Designing a small binder for a HEAT repeat-like protein

This site asks a binder to cover exposed aromatic rings while accommodating the acidic and basic side chains scattered among them. Covering a ring can be rewarding, but burying a neighboring charge without a partner is costly. The surface is mostly helical and belongs to a PBS lyase HEAT repeat-like domain protein from Myxococcaceae.

Target sequence: MKDIVGSDRRAIVNAATLLSGDPTTTGELLELLKVENRAEPRQGILHALSWHGDLRTWGLMVRILADDNEDPKVRGQAAEGLAYMFDLVKADSPEFELAVKTLLEALSDPSLEVRYNAIFAIGATKHPPLIPALEALLGDSTPVPGWGDTIGRKAADAIEWLAWSKSS

Starting binder sequence: MKKKRVRGLLPPDEDKDSTLTLPLDDDTVVEVTVSGNDVTVTVNGDEENSATVEAGRLRLVTLDGVDFVVRPNSFGQVVVFVEKEED

This is the structural model for those sequences.
Amino acid sequence: MKDIVGSDRRAIVNAATLLSGDPTTTGELLELLKVENRAEPRQGILHALSWHGDLRTWGLMVRILADDNEDPKVRGQAAEGLAYMFDLVKADSPEFELAVKTLLEALSDPSLEVRYNAIFAIGATKHPPLIPALEALLGDSTPVPGWGDTIGRKAADAIEWLAWSKSS
Amino acid sequence: MKKKRVRGLLPPDEDKDSTLTLPLDDDTVVEVTVSGNDVTVTVNGDEENSATVEAGRLRLVTLDGVDFVVRPNSFGQVVVFVEKEED
Repeated sequence: MKDIVGSDRRAIVNAATLLSGDPTTTGELLELLKVENRAEPRQGILHALSWHGDLRTWGLMVRILADDNEDPKVRGQAAEGLAYMFDLVKADSPEFELAVKTLLEALSDPSLEVRYNAIFAIGATKHPPLIPALEALLGDSTPVPGWGDTIGRKAADAIEWLAWSKSS
Repeated sequence: MKKKRVRGLLPPDEDKDSTLTLPLDDDTVVEVTVSGNDVTVTVNGDEENSATVEAGRLRLVTLDGVDFVVRPNSFGQVVVFVEKEED
């Protein structure tokens, strides 16, 4: 637990990985998040929470993603976190609708990291009606540093994933 | 709904192979192995029901009605989504 709010990035990532497998830590992680201001510990806390399968954190992920004052890396982590949680909600639920609205707005975020993670999260929704929103990005040749491809390529990947989500 | 999704997380590559076993149902268990930049997915331990993909971007693989979605997360760890239609 203490390593997730430490100063060493590798220790933060290792703690986040360990804590993601322990849903008894949800409450303590939420308390740490209230007082932690540094981006990397906040990313680690959100990562762990997103794997706990606990809908209590759904609103938190959406709120952080929509918060222009939050560090872009933390906003991107919130979008990624939602991607892990879409199996917890139904497509006709208020939770799903709110997250999708916020993710669609995040496709225009000034941060590449937020846009890239929003694309991923939309792919994870299992909701093919979102394909047209991703199609609008296919021509976007903006490079995504560290990934070796473009926003348009990431959109194409998410579209392919959504196409798999159709039942026959 | 006809699809079940299970997900797994494999730790960063430090020159060690990482293996995750995910039971999907009574008849289906999958294994995911990360070795370097290679991710190998296998259904029911059957080497002829396996595939290897690169971990650097989203990869989609179907083996015997089991869909695998493999990608890196923001920490460079391998995340896998495993989906199967419920009978």

All structures and binding outcomes here are computational estimates, and none has been measured.

The binder meets the target with β-strands and their connecting loops. Substitutions always refer to the binder, and the residues they contact belong to the target. Each mutant is built on and compared with the template, the best design so far.

Pro11Phe replaces a loop residue with no steady target contact. Predicted binding is essentially unchanged. The new ring rests on target Thr17, apparently to little benefit, and the starting design remains the template.

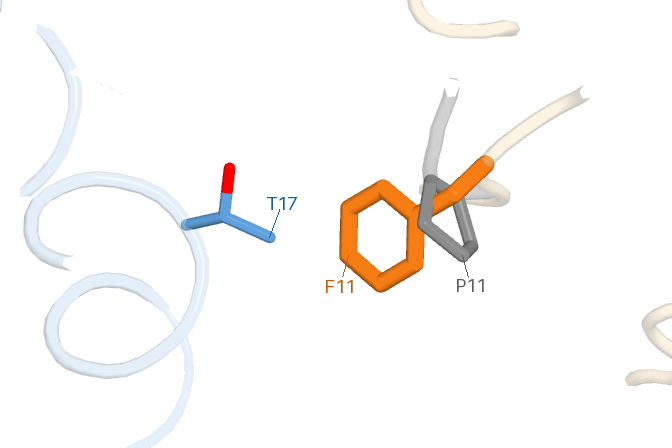
Pro11Phe near target Thr17, with the old side chain in gray, the new one in orange and target residues in blue. These views use one predicted model apiece and draw its polar contacts as dashes; a bond that most other predictions lack is treated as absent in the text.

Glu14Trp, Leu58Asn and Val61Met come together. Glu14 has no steady contact, Leu58 lies in a loop against target Asp157 and Trp161, and Val61 grazes Trp164. Predicted affinity stays about level, so the template stands. Trp14 packs on target Arg10 and Val13 and hydrogen-bonds to Asn14, while Met61 remains marginal. Asn58 gives up Trp161 but hydrogen-bonds to Lys154. Gains and losses may cancel here.

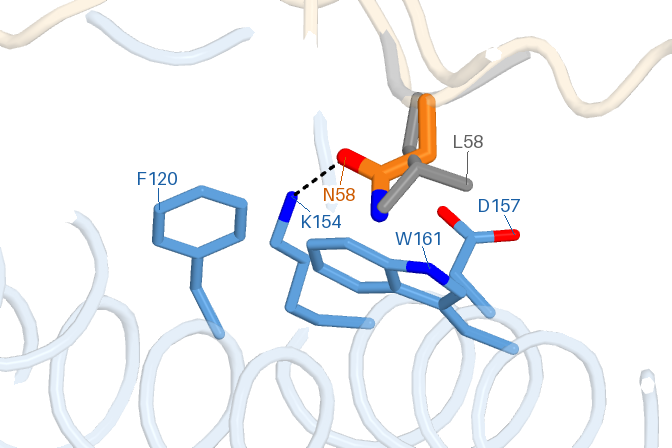
Leu58Asn with target Phe120, Lys154, Asp157 and Trp161.

The next mutant combines Leu60Pro and Thr62Asn in strand 6 with Arg71Thr in strand 7. Leu60 covers target Glu160, Trp161 and Trp164, Thr62 brushes Trp164, and Arg71 lies on Phe120. The set is predicted to stabilize the complex and becomes the template. Pro60 keeps the leucine's partners, Asn62 settles against Trp164, and Thr71 adds a hydrogen bond to Lys154 while retaining Phe120. Binder Arg59 also gains salt bridges to Asp157 and Glu160. Removing a positive charge near Lys154 plausibly helps, as may proline's ring against the tryptophans, but neither effect is isolated.

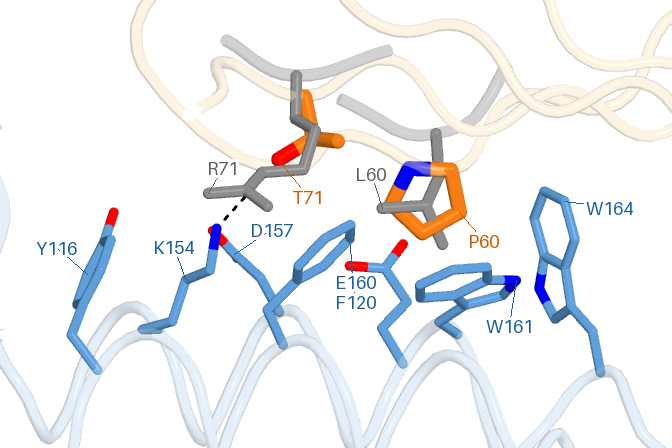
Leu60Pro and Arg71Thr with target Tyr116, Phe120, Lys154, Asp157, Glu160, Trp161 and Trp164.

Gln77His alters a strand 8 residue that hydrogen-bonds to target Thr17. The computed effect is neutral, and the glutamine stays. Histidine packs on Thr17 instead, suggesting that the hydrogen bond is replaceable.

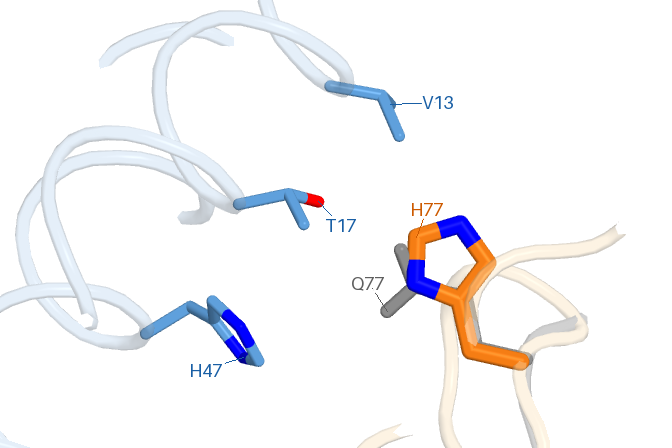
Gln77His with target Val13, Thr17 and His47.

Pro60Val, Asn73Leu and Phe81His affect the binder's sheet. Pro60 sits on target Glu160, Trp161 and Trp164; Asn73 skirts His47, Glu80, Tyr84 and Trp147; and Phe81 packs on Tyr84, Phe120 and Trp161. Predicted binding is sharply reduced, and the mutant is dropped. No reliable bound arrangement emerges, so its contacts cannot be read. A polar histidine among the aromatic rings is one possible cause, though either other substitution could contribute.

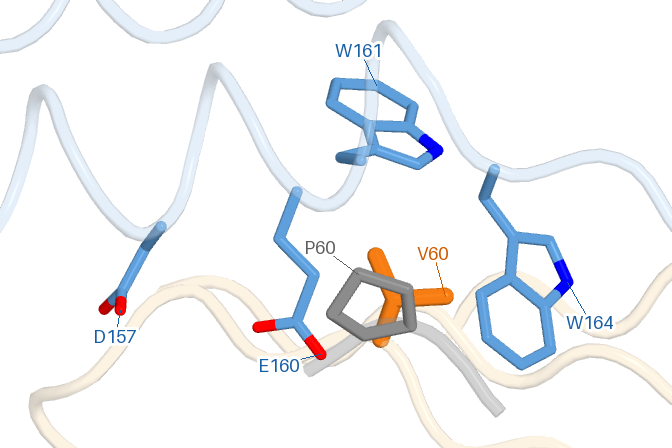
Pro60Val with target Asp157, Glu160, Trp161 and Trp164.

Glu83Asp shortens a strand 8 acid that forms a salt bridge with target Lys126. Predicted affinity hardly moves, and Glu83 is retained. Aspartate makes the same bridge, perhaps because the flexible lysine can accommodate either length.

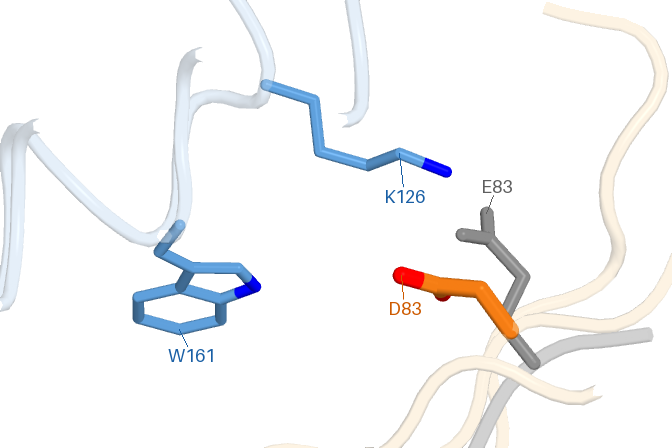
Glu83Asp with target Lys126 and Trp161.

Glu54Trp, Leu58Ile and Asn62Phe follow. Glu54, in strand 5, only grazes target Arg153, Leu58 now packs on Phe120, Lys154, Asp157 and Trp161, and Asn62 rests on Trp164. The combination is computed to be unfavorable and is set aside. Trp54 finds no steady partner, Phe62 stays on Trp164, and Ile58 loses Phe120. Binder Arg59 also loses its salt bridges, which may outweigh the small gains elsewhere.

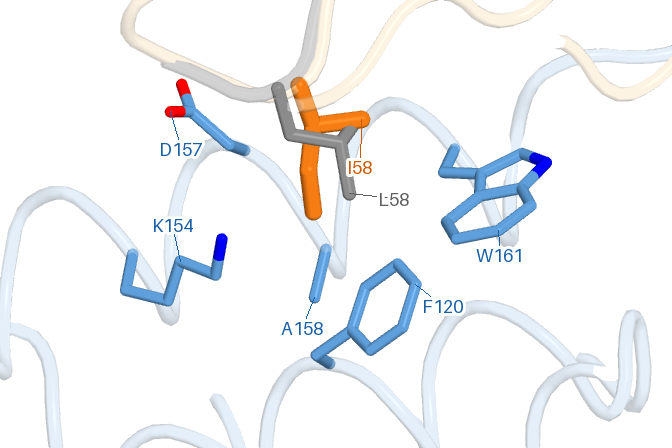
Leu58Ile with target Phe120, Lys154, Asp157, Ala158 and Trp161.

In Val69Arg, Phe75Tyr and Val79Ala, all the original residues are hydrophobic. Val69 in strand 7 touches target Trp161, the loop residue Phe75 lies on Val13, Gln43, Gly44 and His47, and Val79 in strand 8 contacts Trp51 and Tyr84. This mutant is predicted to destabilize the complex greatly and is discarded. Arg69 keeps Trp161 but brings its positive charge up to Lys126, and Ala79 no longer reaches Tyr84. Tyr75 largely keeps its place, hydrogen-bonding to the Gly44 backbone. Repulsion and thinner packing are likely costs, along with the loss of the binder's Arg59 bridge to Asp157 and Thr71 bond to Lys154.

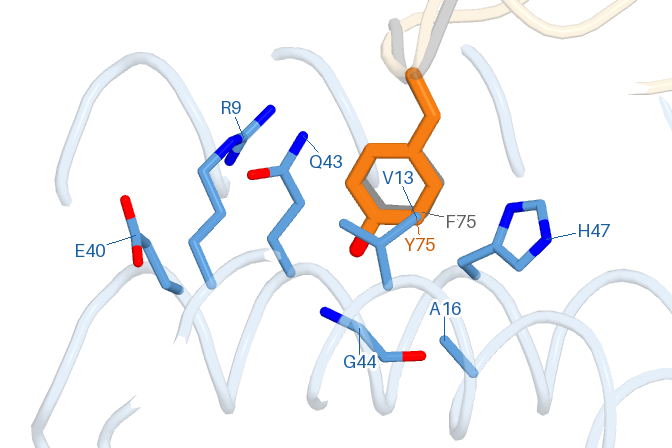
Phe75Tyr with target Arg9, Val13, Ala16, Glu40, Gln43, Gly44 and His47.

Arg5Glu, Arg57His and Leu58Asn are made together. Arg5, in strand 1, lies against target Asp87 and near Lys126. The loop residue Arg57 bridges to Asp157 beside Arg153, and Leu58 covers Phe120, Lys154, Asp157 and Trp161. Predicted affinity is much lower, leaving the template in place. Glu5 pairs with Lys126 but faces the like charge of Asp87. His57 trades its salt bridge for hydrogen bonds to Asp149 and Arg153. Asn58 bonds to Lys154 but leaves both rings, and binder Pro60 loses Trp161. Since Leu58Asn appeared earlier in a neutral mutant, the arginine replacements or the altered context may matter more than that substitution alone.

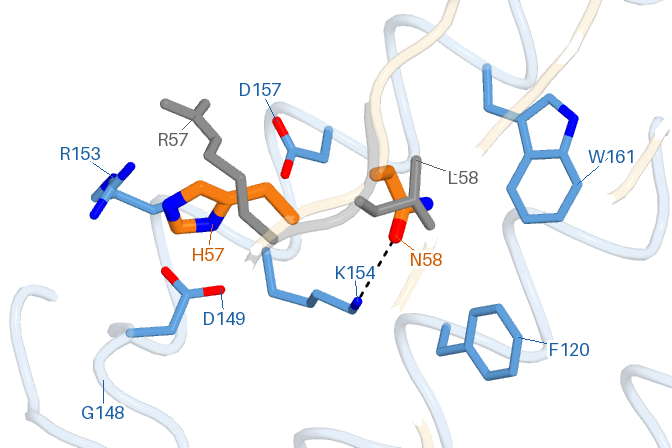
Leu58Asn and Arg57His with target Phe120, Gly148, Asp149, Arg153, Lys154, Asp157 and Trp161.

Arg59Lys keeps the positive charge of a strand 6 residue that bridges to target Asp157 and Glu160. Predicted binding is reduced, so arginine stays. Lysine makes no steady contact. Charge alone seems insufficient, probably because arginine's longer, broader guanidinium end can span the acids.

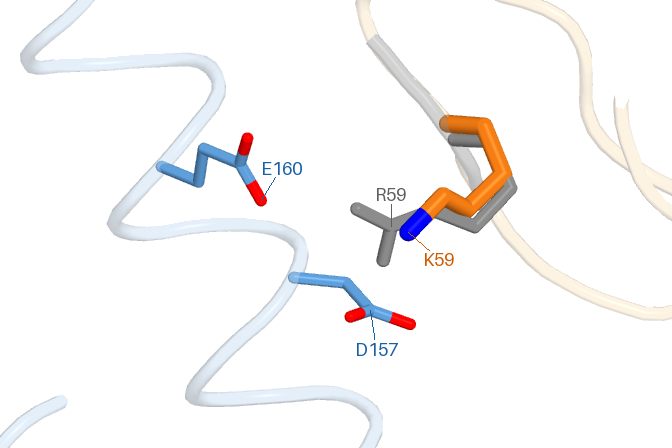
Arg59Lys with target Asp157 and Glu160.

Phe68Ile changes a strand 7 residue that scarcely reaches target Trp164. The substitution is computed to be favorable and enters the template. Isoleucine is just as peripheral, so the contacts do not explain the gain. Its β-branched shape may suit the strand.

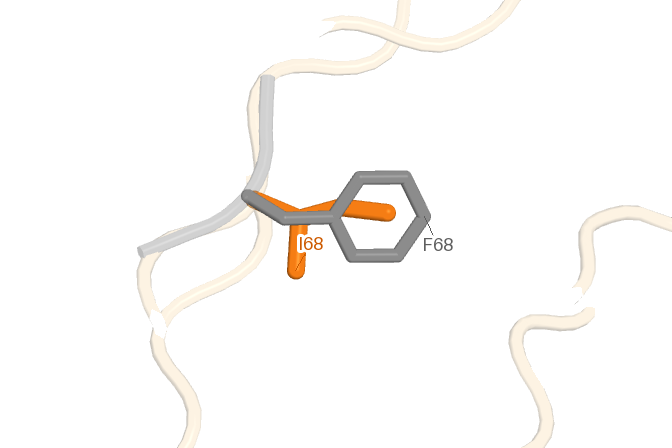
Phe68Ile, with no target residue close enough to be drawn.

Leu9Arg, Phe75Leu and Phe81Met span the binder's face. Leu9, in strand 1, packs on target Trp51, Phe75 on Val13, Gln43 and His47, and Phe81 on Tyr84, Phe120 and Trp161. Predicted binding is improved, and all three are carried forward. Binder Arg9 keeps Trp51, reaches Thr17 and hydrogen-bonds to Ser20 and His47. Leu75 retains Val13 and His47, and Met81 retains Phe120 and Trp161. Binder Thr71 and Ser74 lose their hydrogen bonds to target Lys154 and Gln77, respectively. Arginine's mix of packing and polar contacts is a plausible source of the gain, but the credit belongs to the group.

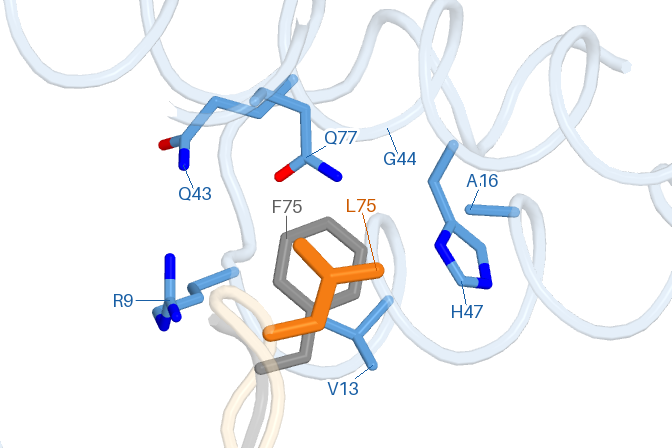
Phe75Leu with target Arg9, Val13, Ala16, Gln43, Gly44, His47 and Gln77.

Next come Arg7Lys, Arg9Tyr and Pro60Leu. In strand 1, Arg7 lies on target Trp51 and bonds to the Tyr84 backbone, while Arg9 contacts Thr17, Ser20, His47 and Trp51. Pro60 covers Glu160, Trp161 and Trp164. Predicted affinity is lower, and the template is kept. Lys7 and Leu60 preserve their predecessors' partners, while Tyr9 bonds to Ser20 and the Thr17 backbone but loses His47. Binder Met81 slips off Phe120 and Leu58 off Lys154, hinting at a poorer overall fit.

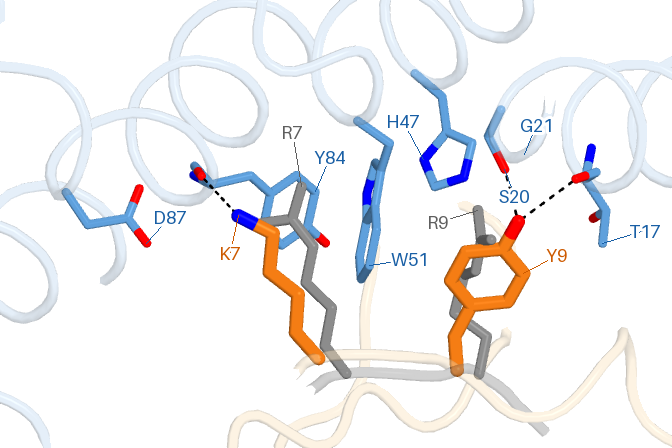
Arg9Tyr and Arg7Lys with target Thr17, Ser20, Gly21, His47, Trp51, Tyr84 and Asp87.

Glu54Trp returns with Asp67Ile and Leu75Asp. In this template Glu54 bridges to target Arg153, Asp67 in strand 7 rests on Trp164, and Leu75 packs on Val13 and His47. These substitutions are predicted to destabilize the complex and are not kept. Trp54 merely brushes Gly148, Ile67 stays on Trp164, and Asp75 loses His47. Placing a carboxylate against valine probably carries a desolvation cost. The binder's Arg5 bridge to Asp87, Arg59 bridge to Glu160 and Arg7 bond to Tyr84 also disappear.

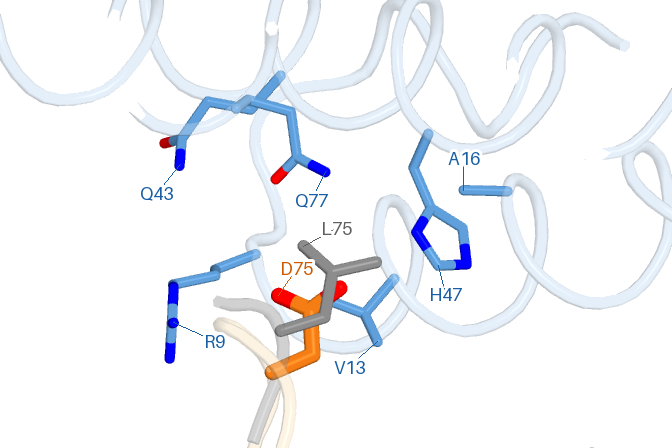
Leu75Asp with target Arg9, Val13, Ala16, Gln43, His47 and Gln77.

Pro11Phe is tried on the current template, where the proline still lacks a steady contact. Predicted binding is again unchanged, and proline stays. This time the ring lands on target Val13, which suggests it has no particular pocket to fill.

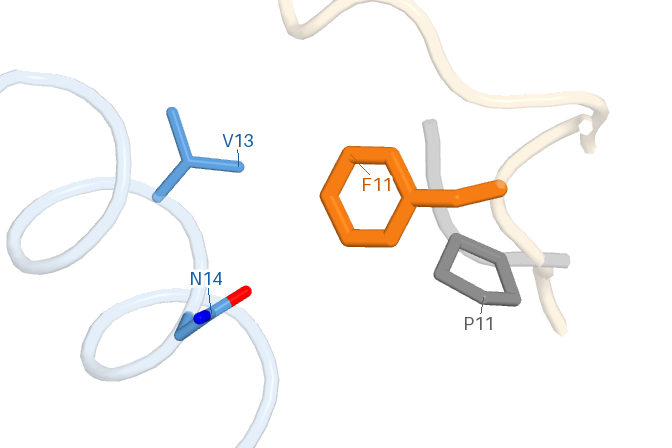
Pro11Phe with target Val13 and Asn14.

Arg9His, Glu14Asp and Glu54Gln alter charged binder residues. Arg9 packs on target Thr17 and Trp51 and bonds to Ser20 and His47, Glu14 has no steady partner, and Glu54 bridges to Arg153. Predicted affinity is about the same, so the template holds. His9 keeps all but Ser20, Asp14 pairs with target Arg10, and Gln54 disengages. One salt bridge may offset the other, or both may contribute little.

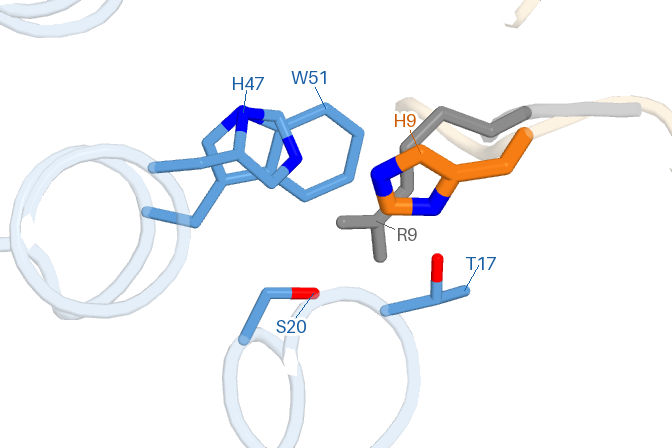
Arg9His with target Thr17, Ser20, His47 and Trp51.

The best design carries Leu9Arg, Leu60Pro, Thr62Asn, Phe68Ile, Arg71Thr, Phe75Leu and Phe81Met. Its interface is modelled with confidence, and its predicted binding is greatly improved over the start.

Final binder sequence: MKKKRVRGRLPPDEDKDSTLTLPLDDDTVVEVTVSGNDVTVTVNGDEENSATVEAGRLRPVNLDGVDIVVTPNSLGQVVVMVEKEED

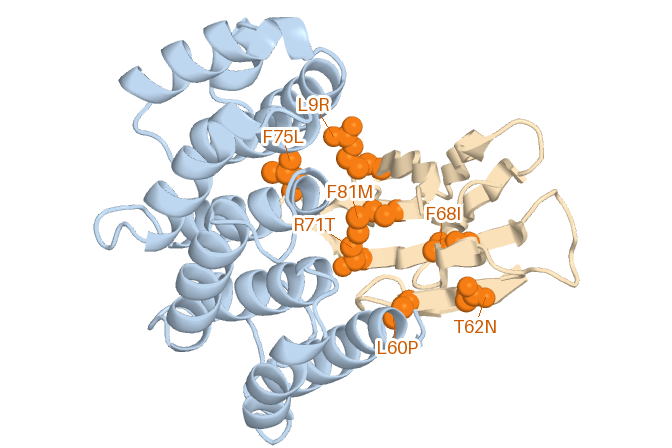
The final complex, with the target in pale blue, the binder in pale orange and side chains that differ from the start as orange spheres.

The predictions favor a binder that covers the target's aromatic rings with mostly nonpolar side chains. Binder Leu58, Pro60, Val69, Thr71 and Met81 share target Phe120, Trp161 and Trp164, while Val79 covers Trp51 and Tyr84, and Leu75 meets Val13 and His47. In the loop before Leu75, binder Ser74 hydrogen-bonds to target Glu80 and Asn117. Position 9 appears to suit a residue that both packs on Trp51 and bonds to His47, such as arginine or histidine, and isoleucine is preferred to phenylalanine at 68.

Among the charges, the clearest predicted preference is for arginine over lysine at binder position 59, facing target Asp157 and Glu160. Binder Arg5 and Arg57 pair with Asp87 and Asp157, and either acid serves at 83 opposite Lys126. The predictions argue more tentatively, from combined substitutions, against charge at 69 or 75, an acid at 5, histidine at 81, alanine at 79 and tryptophan at 54. Adding a ring at peripheral position 11 brings no computed benefit.